Side-chain changes in an antibody Fv modelled against a DUF4176 domain-containing protein

A loop glutamate, surrounded by the antibody's heavy chain, is the most distinctive residue of this site on a DUF4176 domain-containing protein from Erysipelotrichales. The binder is an Fv made of heavy-chain (HC) and light-chain (LC) variable domains. Every structure and binding effect described here comes from computational prediction, and none is measured.

Target sequence: MLKEGTMVYFLMNGYVMSGQIMNVEGNEKEYTFSIEGYSGCEGPHVIYSNQIHYTVFLSQQEAEKYKDNPQMYLAAYC

Starting design: VH: DVQLQESGPSLVKPSQTLSLTCSVTGDSITNYFWSWIRKFPGNRLEYMGYVKSSGSANYNPSLKSRISITRDTSKNQYYLDLNSVTTEDTATYYCANVFGEYWGQGTLVTVSA VL: DIVLTQSPATLSVTPGNSVSLSCRASQSVYHQLHWYQQKSHESPRLLIKYAMFLESGIPSRFSGSGSGTDFTLSINSVETEDFGMYFCQQNYNNRYTFGGGTKLEIK

In silico complex, binder last:
């Protein structure tokens, strides 16, 4: 389970973006969070823990693998 | 292994409250968010709402005036109460976690005079 | 309210052939779209989460694609166990709705 303040990474139009997680609700099997600074982005604002490693990543290197795959982009624009 | 089972009456009269229990085994209900989904005659599914691990709930707006989803962590159970039912509430009712990994078998509830 | 429209309502296929099922949203749900299978007398089973990610234990002949408003579930080389109902479901902004379903039946 990710702690509040953990840095996560996501893609917008081929760019790797990042922000700290906040508003964590739930427990280690099933939880939700939001991303600091994401509120101005066009995309989902409630992130589910089963999105981790799919559209929300734990390192810049992990996110970089998918920069040319628009289906992996969390945000349309920011 | 997580297993869910619905229980409650199969027949409810109009204007009464439909009350169902979901019993969970294999893990603590505090580890998940828990939902109720129903399937009408004709294979239409409706998401009724869910209760978070904190105990707070989120409801389908069309049901908000008549629905309550609650839990009892000591019994490892969560509940559906649907007030003022009509024949349009006749459906198979399912319990499931919000991620959709675990489902009960479903229970048919008929609302009839 | 976000309406999910599935087409076709019924799809007849001979086992071994491939099919695609459509789900169209009335507004963008981004990638917040999931696919369920429900066979006769069974509970729904999650197949695909977030448009394209195969749930653990689901055969690789299932795949998903799309984002925004147009989504596709593909079944490569349909097997006899695949016949039944298929539903899309979205959870954008904590508002959960299902599509009307596609019945996959033997031709």
């Amino acid at each position: 389970m990710l702690k509040e303040g953990t840095m996560v990474y996501f893609l917008m139009n081929g760019y790797v973006m990042s922000g700290q997680i906040m508003n964590v609700e739930g427990n280690e099997k099933e939880y939700t969070f939001s991303i600091e600074g994401y509120s101005g982005c066009e995309g989902p604002h409630v992130i589910y823990s089963n999105q981790i490693h799919y559209t929300v990543f734990l390192s810049q290197q992990e996110a970089e693998k998918y920069k040319d795959n628009p289906q992996m982009y969390l945000a349309a624009y920011c | 292994d997580v297993q869910l089972q619905e229980s409650g009456p199969s027949l409810v009269k109009p204007s009464q409250t439909l009350s169902l229990t979901c019993s969970v085994t294999g893990d603590s209900i505090t580890n998940y968010f828990w939902s109720w989904i129903r399937k009408f005659p004709g294979n239409r599914l409706e998401y009724m709402g869910y209760v978070k691990s904190s105990g707070s709930a989120n409801y389908n707006p069309s049901l908000k005036s008549r629905i309550s989803i609650t839990r009892d962590t000591s019994k490892n159970q969560y509940y559906l109460d649907l007030n003022s039912v009509t024949t349009e509430d006749t459906a198979t009712y399912y319990c499931a976690n919000v991620f959709g990994e675990y489902w009960g078998q479903g229970t048919l509830v008929t609302v009839s005079a | 309210d976000i309406v999910l429209t599935q087409s076709p309502a019924t799809l007849s296929v001979t086992p071994g052939n491939s099919v695609s099922l459509s789900c169209r949203a009335s507004q963008s749900v981004y990638h917040q779209l999931h696919w369920y299978q429900q066979k006769s007398h069974e509970s729904p089973r999650l197949l695909i989460k977030y448009a394209m990610f195969l749930e653990s234990g689901i055969p690789s002949r299932f795949s998903g694609s799309g984002s925004g408003t147009d989504f596709t579930l593909s079944i490569n080389s349909v097997e006899t166990e695949d016949f039944g109902m298929y539903f899309c479901q979205q959870n954008y902004n904590n508002r959960y709705t299902f599509g009307g379903g596609t019945k996959l039946e033997i031709k």

Numbering is sequential along each chain, not by an antibody scheme. Binder residues carry HC or LC, and unprefixed residues belong to the target. The glutamate is E30, in the charged loop from E25 to E30. The light chain faces E42 to P44, Y48 to T55, and Q71 to L74. Each round makes one change to the parent sequence, the best design up to that point, and is judged against it.

Round 1 makes the change LC Y50M in CDR-L2, where the tyrosine hydrogen-bonds to N50 and rests against the helical residues N50 and Q51. The change is predicted to be very harmful. Methionine reaches only Q51, and LC Q32 loses contact with P44. A flexible, nonpolar chain probably replaces neither the ring's broad face nor its hydroxyl.

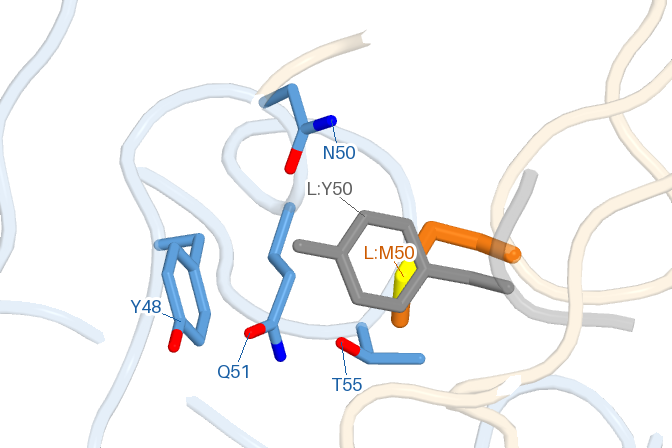
LC Y50M near target N50 and Q51, with the old side chain in gray, the new one in orange and target residues in blue. These views use one predicted model apiece and draw its polar contacts as dashes; only those that persist from model to model count as bonds in the text.

Round 2 tests HC F33I in CDR-H1. The phenylalanine lies against E25 and G26, and its backbone hydrogen-bonds to E30. Isoleucine is predicted to be severely harmful. The complex cannot be modelled reliably, so new contacts are unknown. A flat ring may cover the loop at glycine in a way that a branched side chain cannot.

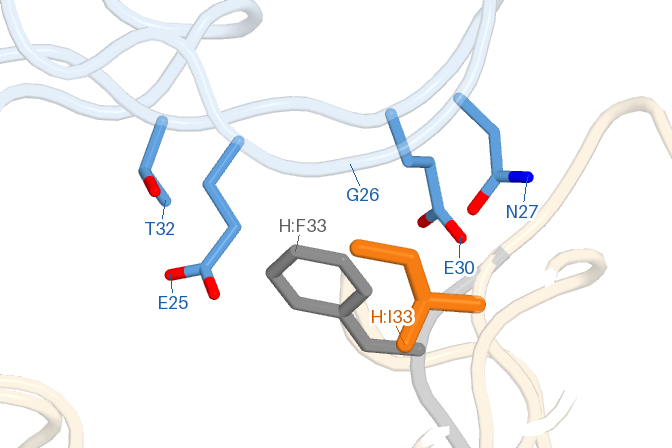
HC F33I with target E25, G26 and E30.

In round 3, LC Y50I replaces the tyrosine that contacts N50 and Q51. This is predicted to be harmful. Isoleucine touches both residues but cannot form the hydrogen bond, and HC N97 also loses its bond to E30. Nonpolar contact alone appears insufficient here.

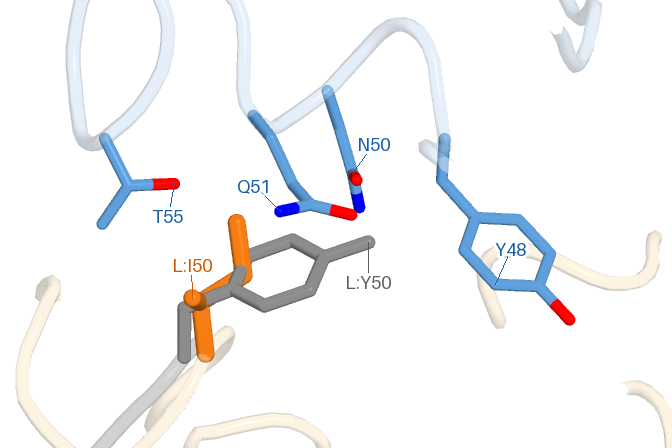
LC Y50I with target N50 and Q51.

Round 4 introduces HC F33N, exchanging the ring beside E25 and G26 for a small amide. A strongly harmful effect is predicted, and again no dependable binding arrangement emerges. With polar and aliphatic replacements both faring poorly, the size and shape of the ring seem to matter.

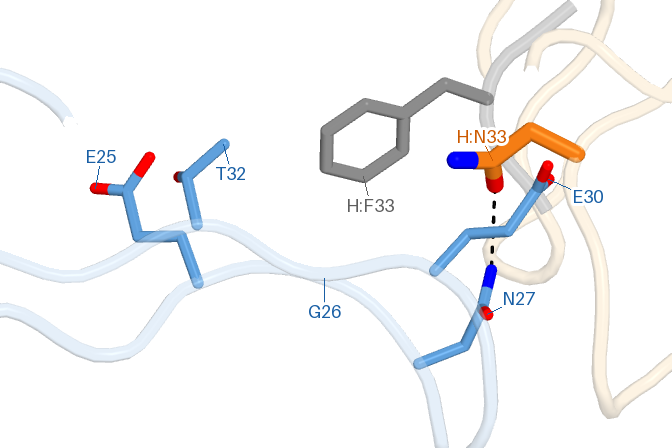
HC F33N with target E25, G26 and E30.

LC Y50L, in round 5, puts leucine in place of the tyrosine bonded to N50. It is predicted to be harmful. Leucine contacts Q51 and Y54 but leaves N50. Elsewhere, HC V98 gains a backbone bond to E30 and LC N94 meets V46, while HC F33 loses E25. The gains apparently do not make up for the missing tyrosine.

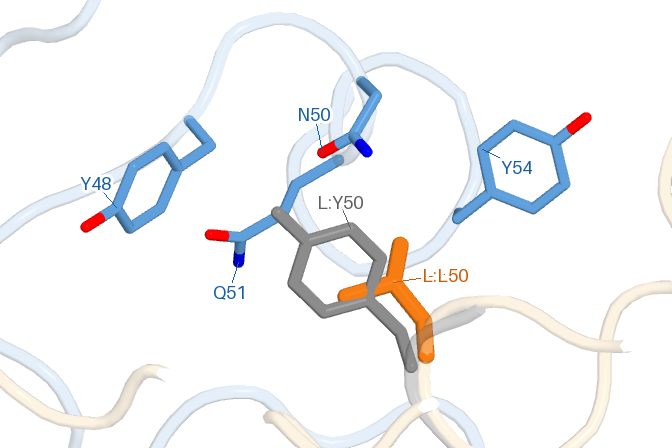
LC Y50L with target N50, Q51 and Y54.

Round 6 examines HC E101Q in CDR-H3, where the glutamate sits near the like charge of E30. The change is predicted to be harmless but brings no gain, so it is not kept. Glutamine only grazes E30, and HC N97 settles against that residue. The repulsion probably costs little, perhaps because solvent screens it.

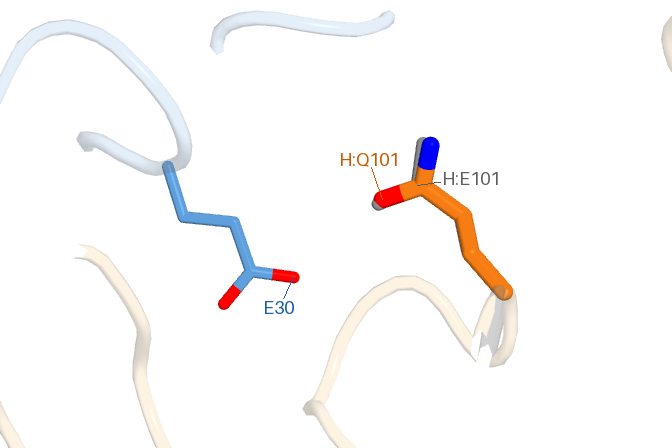
HC E101Q with target E30.

Round 7 makes LC H31T in CDR-L1. The histidine hydrogen-bonds to T55 and touches both T55 and L74. Threonine is predicted to be helpful and enters the parent sequence. It retains only the contact with T55, without the hydrogen bond, so the contacts do not explain the gain. A smaller side chain may simply fit more easily.

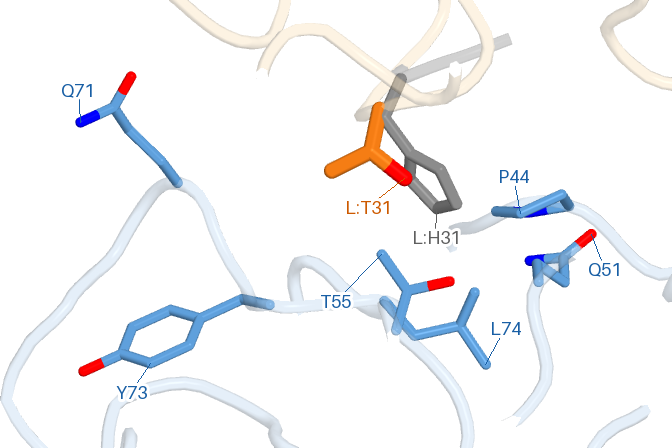
LC H31T with target T55 and L74.

In round 8, HC N31E replaces a CDR-H1 asparagine that leans against K29. This change is predicted to be helpful and is carried forward. The glutamate stays against K29, hydrogen-bonds to the backbone of E28 and K29, and pairs its own backbone with that of E30, while HC F33 loses its bond to E30. Greater reach probably lets the carboxylate accept bonds from the loop's backbone amides. The nearby lysine may also favor an acid, although no salt bridge appears.

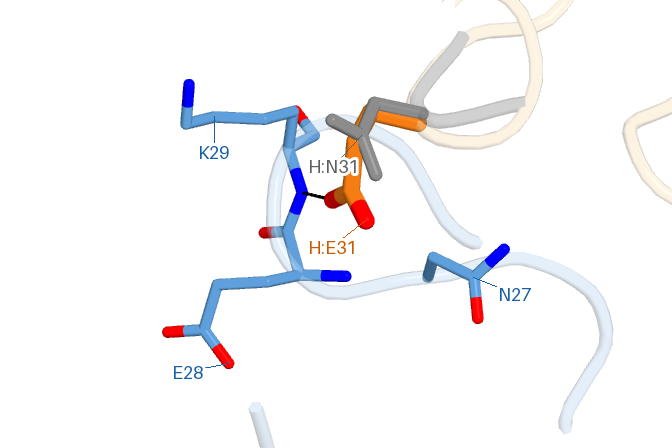
HC N31E with target E28 and K29.

Round 9 tests LC Y50Q, offering an amide in place of the tyrosine at N50 and Q51. The prediction is that this is very harmful. Glutamine touches only Q51 and forms no bond to N50. HC E31 loses its bond to the K29 backbone, while HC F33 regains E30. Polarity alone seems inadequate, and the rigid ring may be what positions the hydrogen-bonding group.

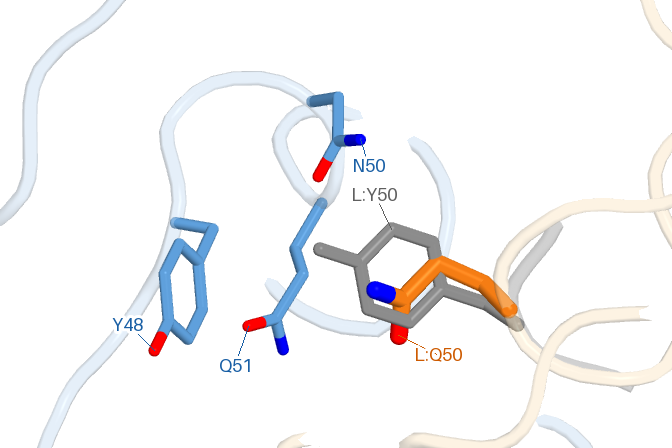
LC Y50Q with target N50 and Q51.

LC T31P, in round 10, replaces the threonine touching T55. Proline is predicted to be harmless, with no real advantage, and threonine stays. Proline contacts T55 and L74, and its neighbors rearrange: LC Y30 trades E42 and G43 for a bond to the Q71 backbone, LC Q32 meets Y48, and LC Y92 meets H45. The result suggests that compactness matters more here than hydrogen bonding.

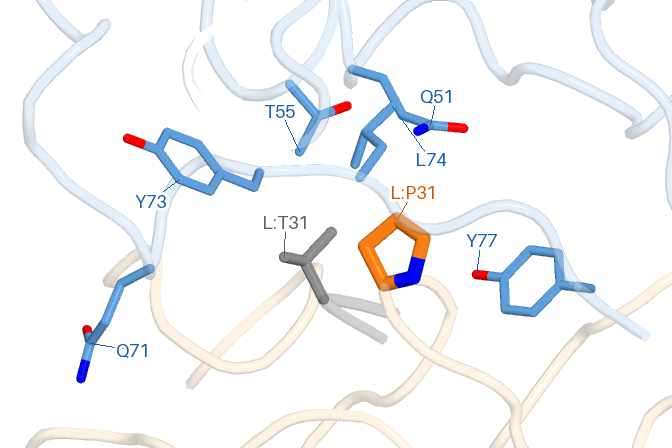
LC T31P with target T55 and L74.

Round 11 makes LC Y92N in CDR-L3, where the ring lies over G43 and P44. The effect is predicted to be neutral, and the parent sequence is unchanged. Asparagine scarcely reaches P44. Among other shifts, LC N91 gains a backbone bond to Y48 and LC N94 touches V46, while LC T31 leaves T55. Either the ring contributes little or the new contacts offset its loss.

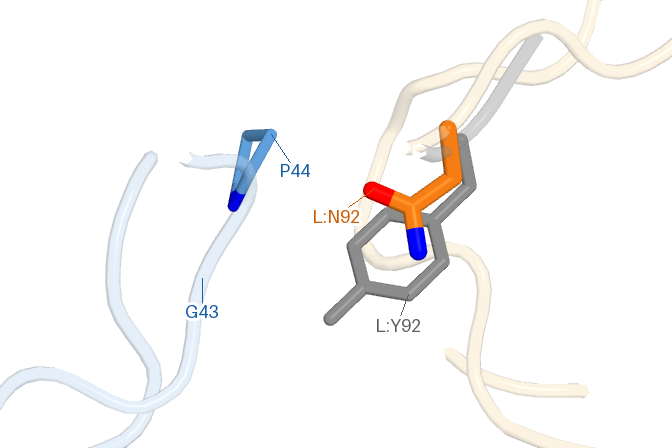
LC Y92N with target G43 and P44.

Round 12 introduces LC Y30K in CDR-L1. The tyrosine hydrogen-bonds to E42 and covers the loop from E42 to P44. Lysine is predicted to be strongly harmful. It forms no salt bridge with E42 and touches A75 instead, while LC T31 loses T55 and LC Q32 moves from P44 to A75. The glycine-proline surface probably suits a flat ring better than a flexible, charged chain.

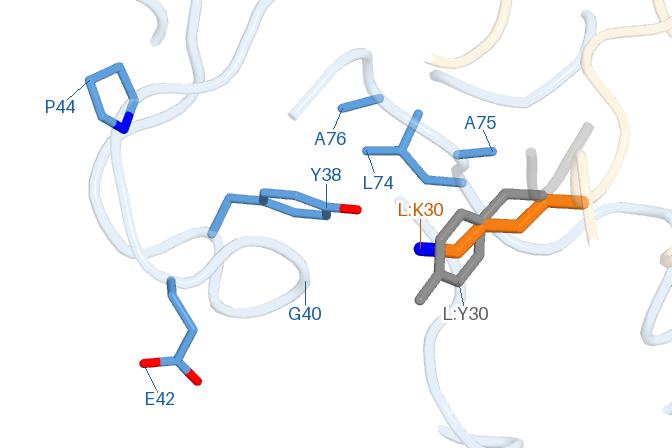
LC Y30K with target E42, P44 and A75.

In round 13, HC F99E alters the CDR-H3 phenylalanine that contacts E30, Y48, S49 and N50 and bonds to E30 through its backbone. The change is predicted to be highly harmful. Glutamate keeps the backbone bond and still touches E30 and N50, but loses Y48 and S49. The binder shifts on the target, bringing HC F33 against Y31 and Y48. Loss of the ring and a new negative charge beside E30 probably both contribute.

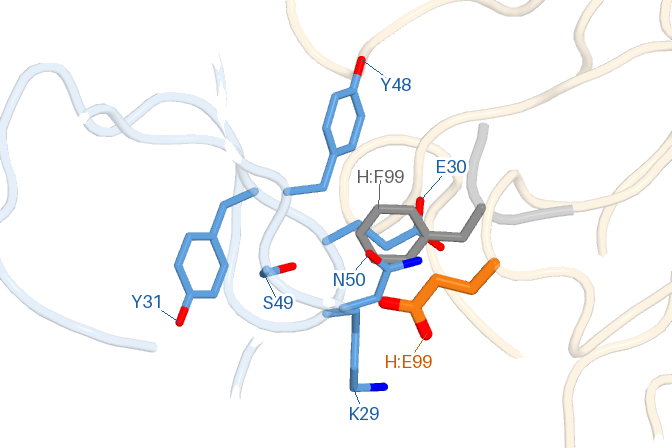
HC F99E with target E30, Y48, S49 and N50.

Round 14 tests LC M52L in CDR-L2, where methionine rests against Q71. Leucine is predicted to be helpful and joins the parent sequence. It touches the same residue, so the contacts give no explanation. A less flexible side chain may lose less freedom on binding.

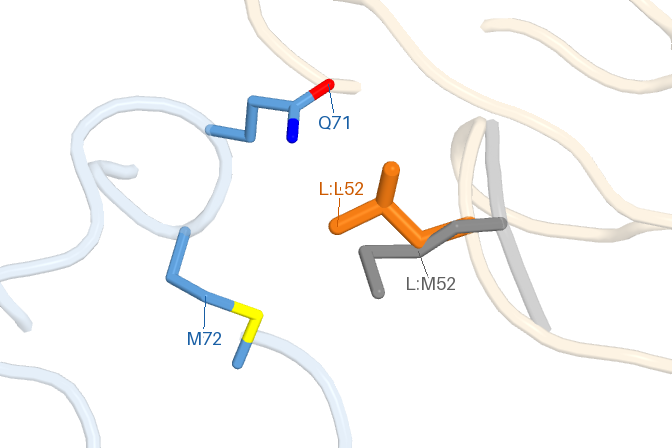
LC M52L with target Q71 and M72.

LC Y30F, in round 15, removes the hydroxyl from a tyrosine that now touches E42, G43, P44 and A76 without a hydrogen bond. This is predicted to be harmless, though no improvement, and is not adopted. Phenylalanine keeps those contacts and adds L74 and A75. Together with the lysine result, this points to the ring as the useful feature.

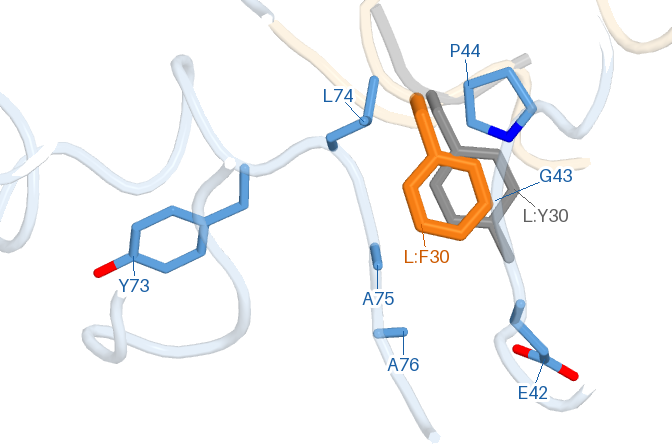
LC Y30F with target E42 to P44 and L74 to A76.

Round 16 makes HC S53D in CDR-H2, where serine only brushes G26 and N27. A very harmful effect is predicted. Aspartate presses against G26 and hydrogen-bonds to N27, but across the interface LC Y30 leaves the E42 to P44 loop for A75. Added bulk, or negative charge near E25, may displace the binder enough to outweigh the new bond.

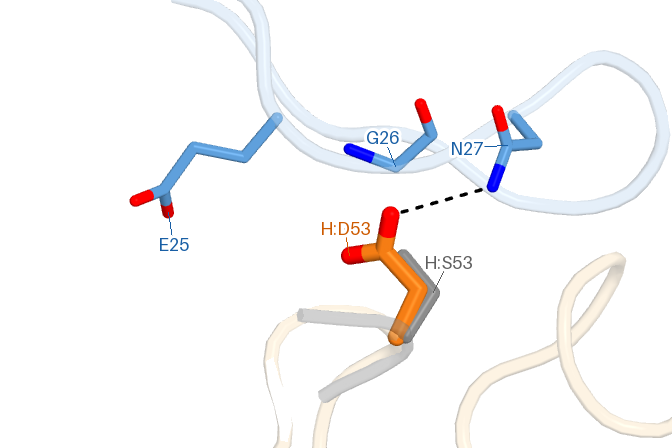
HC S53D with target E25, G26 and N27.

Round 17 examines LC Y96S in CDR-L3, where the tyrosine hydrogen-bonds to Y48. Serine is predicted to be severely harmful. It makes no lasting contact with the target, LC Y30 loses the E42 to P44 loop, and LC Q32 bonds to the A75 backbone. Serine has a hydroxyl but is probably too short to deliver it to Y48.

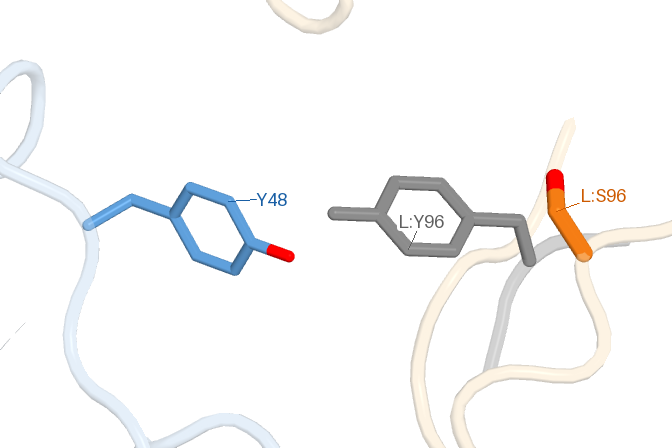
LC Y96S with target Y48.

The best design overall carries HC N31E, LC H31T and LC M52L. It is predicted to bind far better than the starting design, and its interface is modelled with confidence.

Final design: VH: DVQLQESGPSLVKPSQTLSLTCSVTGDSITEYFWSWIRKFPGNRLEYMGYVKSSGSANYNPSLKSRISITRDTSKNQYYLDLNSVTTEDTATYYCANVFGEYWGQGTLVTVSA VL: DIVLTQSPATLSVTPGNSVSLSCRASQSVYTQLHWYQQKSHESPRLLIKYALFLESGIPSRFSGSGSGTDFTLSINSVETEDFGMYFCQQNYNNRYTFGGGTKLEIK

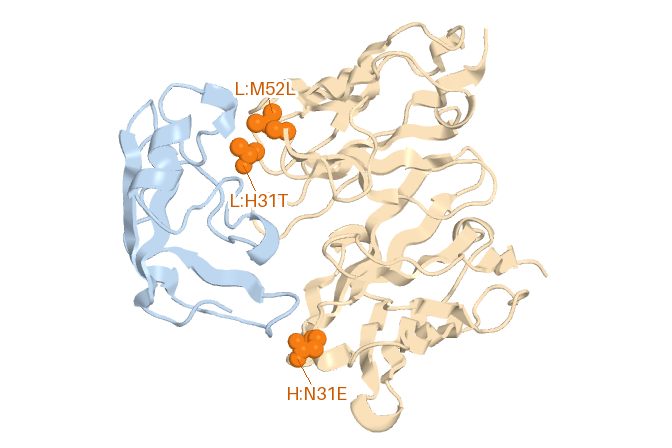
The final complex, with the target in pale blue, the binder in pale orange and side chains that differ from the start as orange spheres.

Against this target, the predictions favor an interface carried by aromatic side chains: HC F33 over G26, HC F99 between E30 and Y48 to N50, and either tyrosine or phenylalanine at LC 30 over E42 to P44. They favor tyrosine at LC 50 and LC 96, where it hydrogen-bonds to N50 and Y48, respectively. Glutamate is preferred at HC 31, facing the backbone of E28 and K29, as are a compact residue at LC 31 beside T55 and leucine at LC 52 beside Q71. The salt bridges from HC D27 to K29 and from HC K52 to E25 appear in both the starting and final models, but their contribution is untested.

The predictions tolerate asparagine at LC 92 and glutamine at HC 101. They argue against removing the rings at HC 33, HC 99, LC 30, LC 50 or LC 96, and against placing an acid at HC 53 or HC 99, near the target's own glutamates. Overall, they favor keeping the aromatic contacts intact and refining the side chains around them.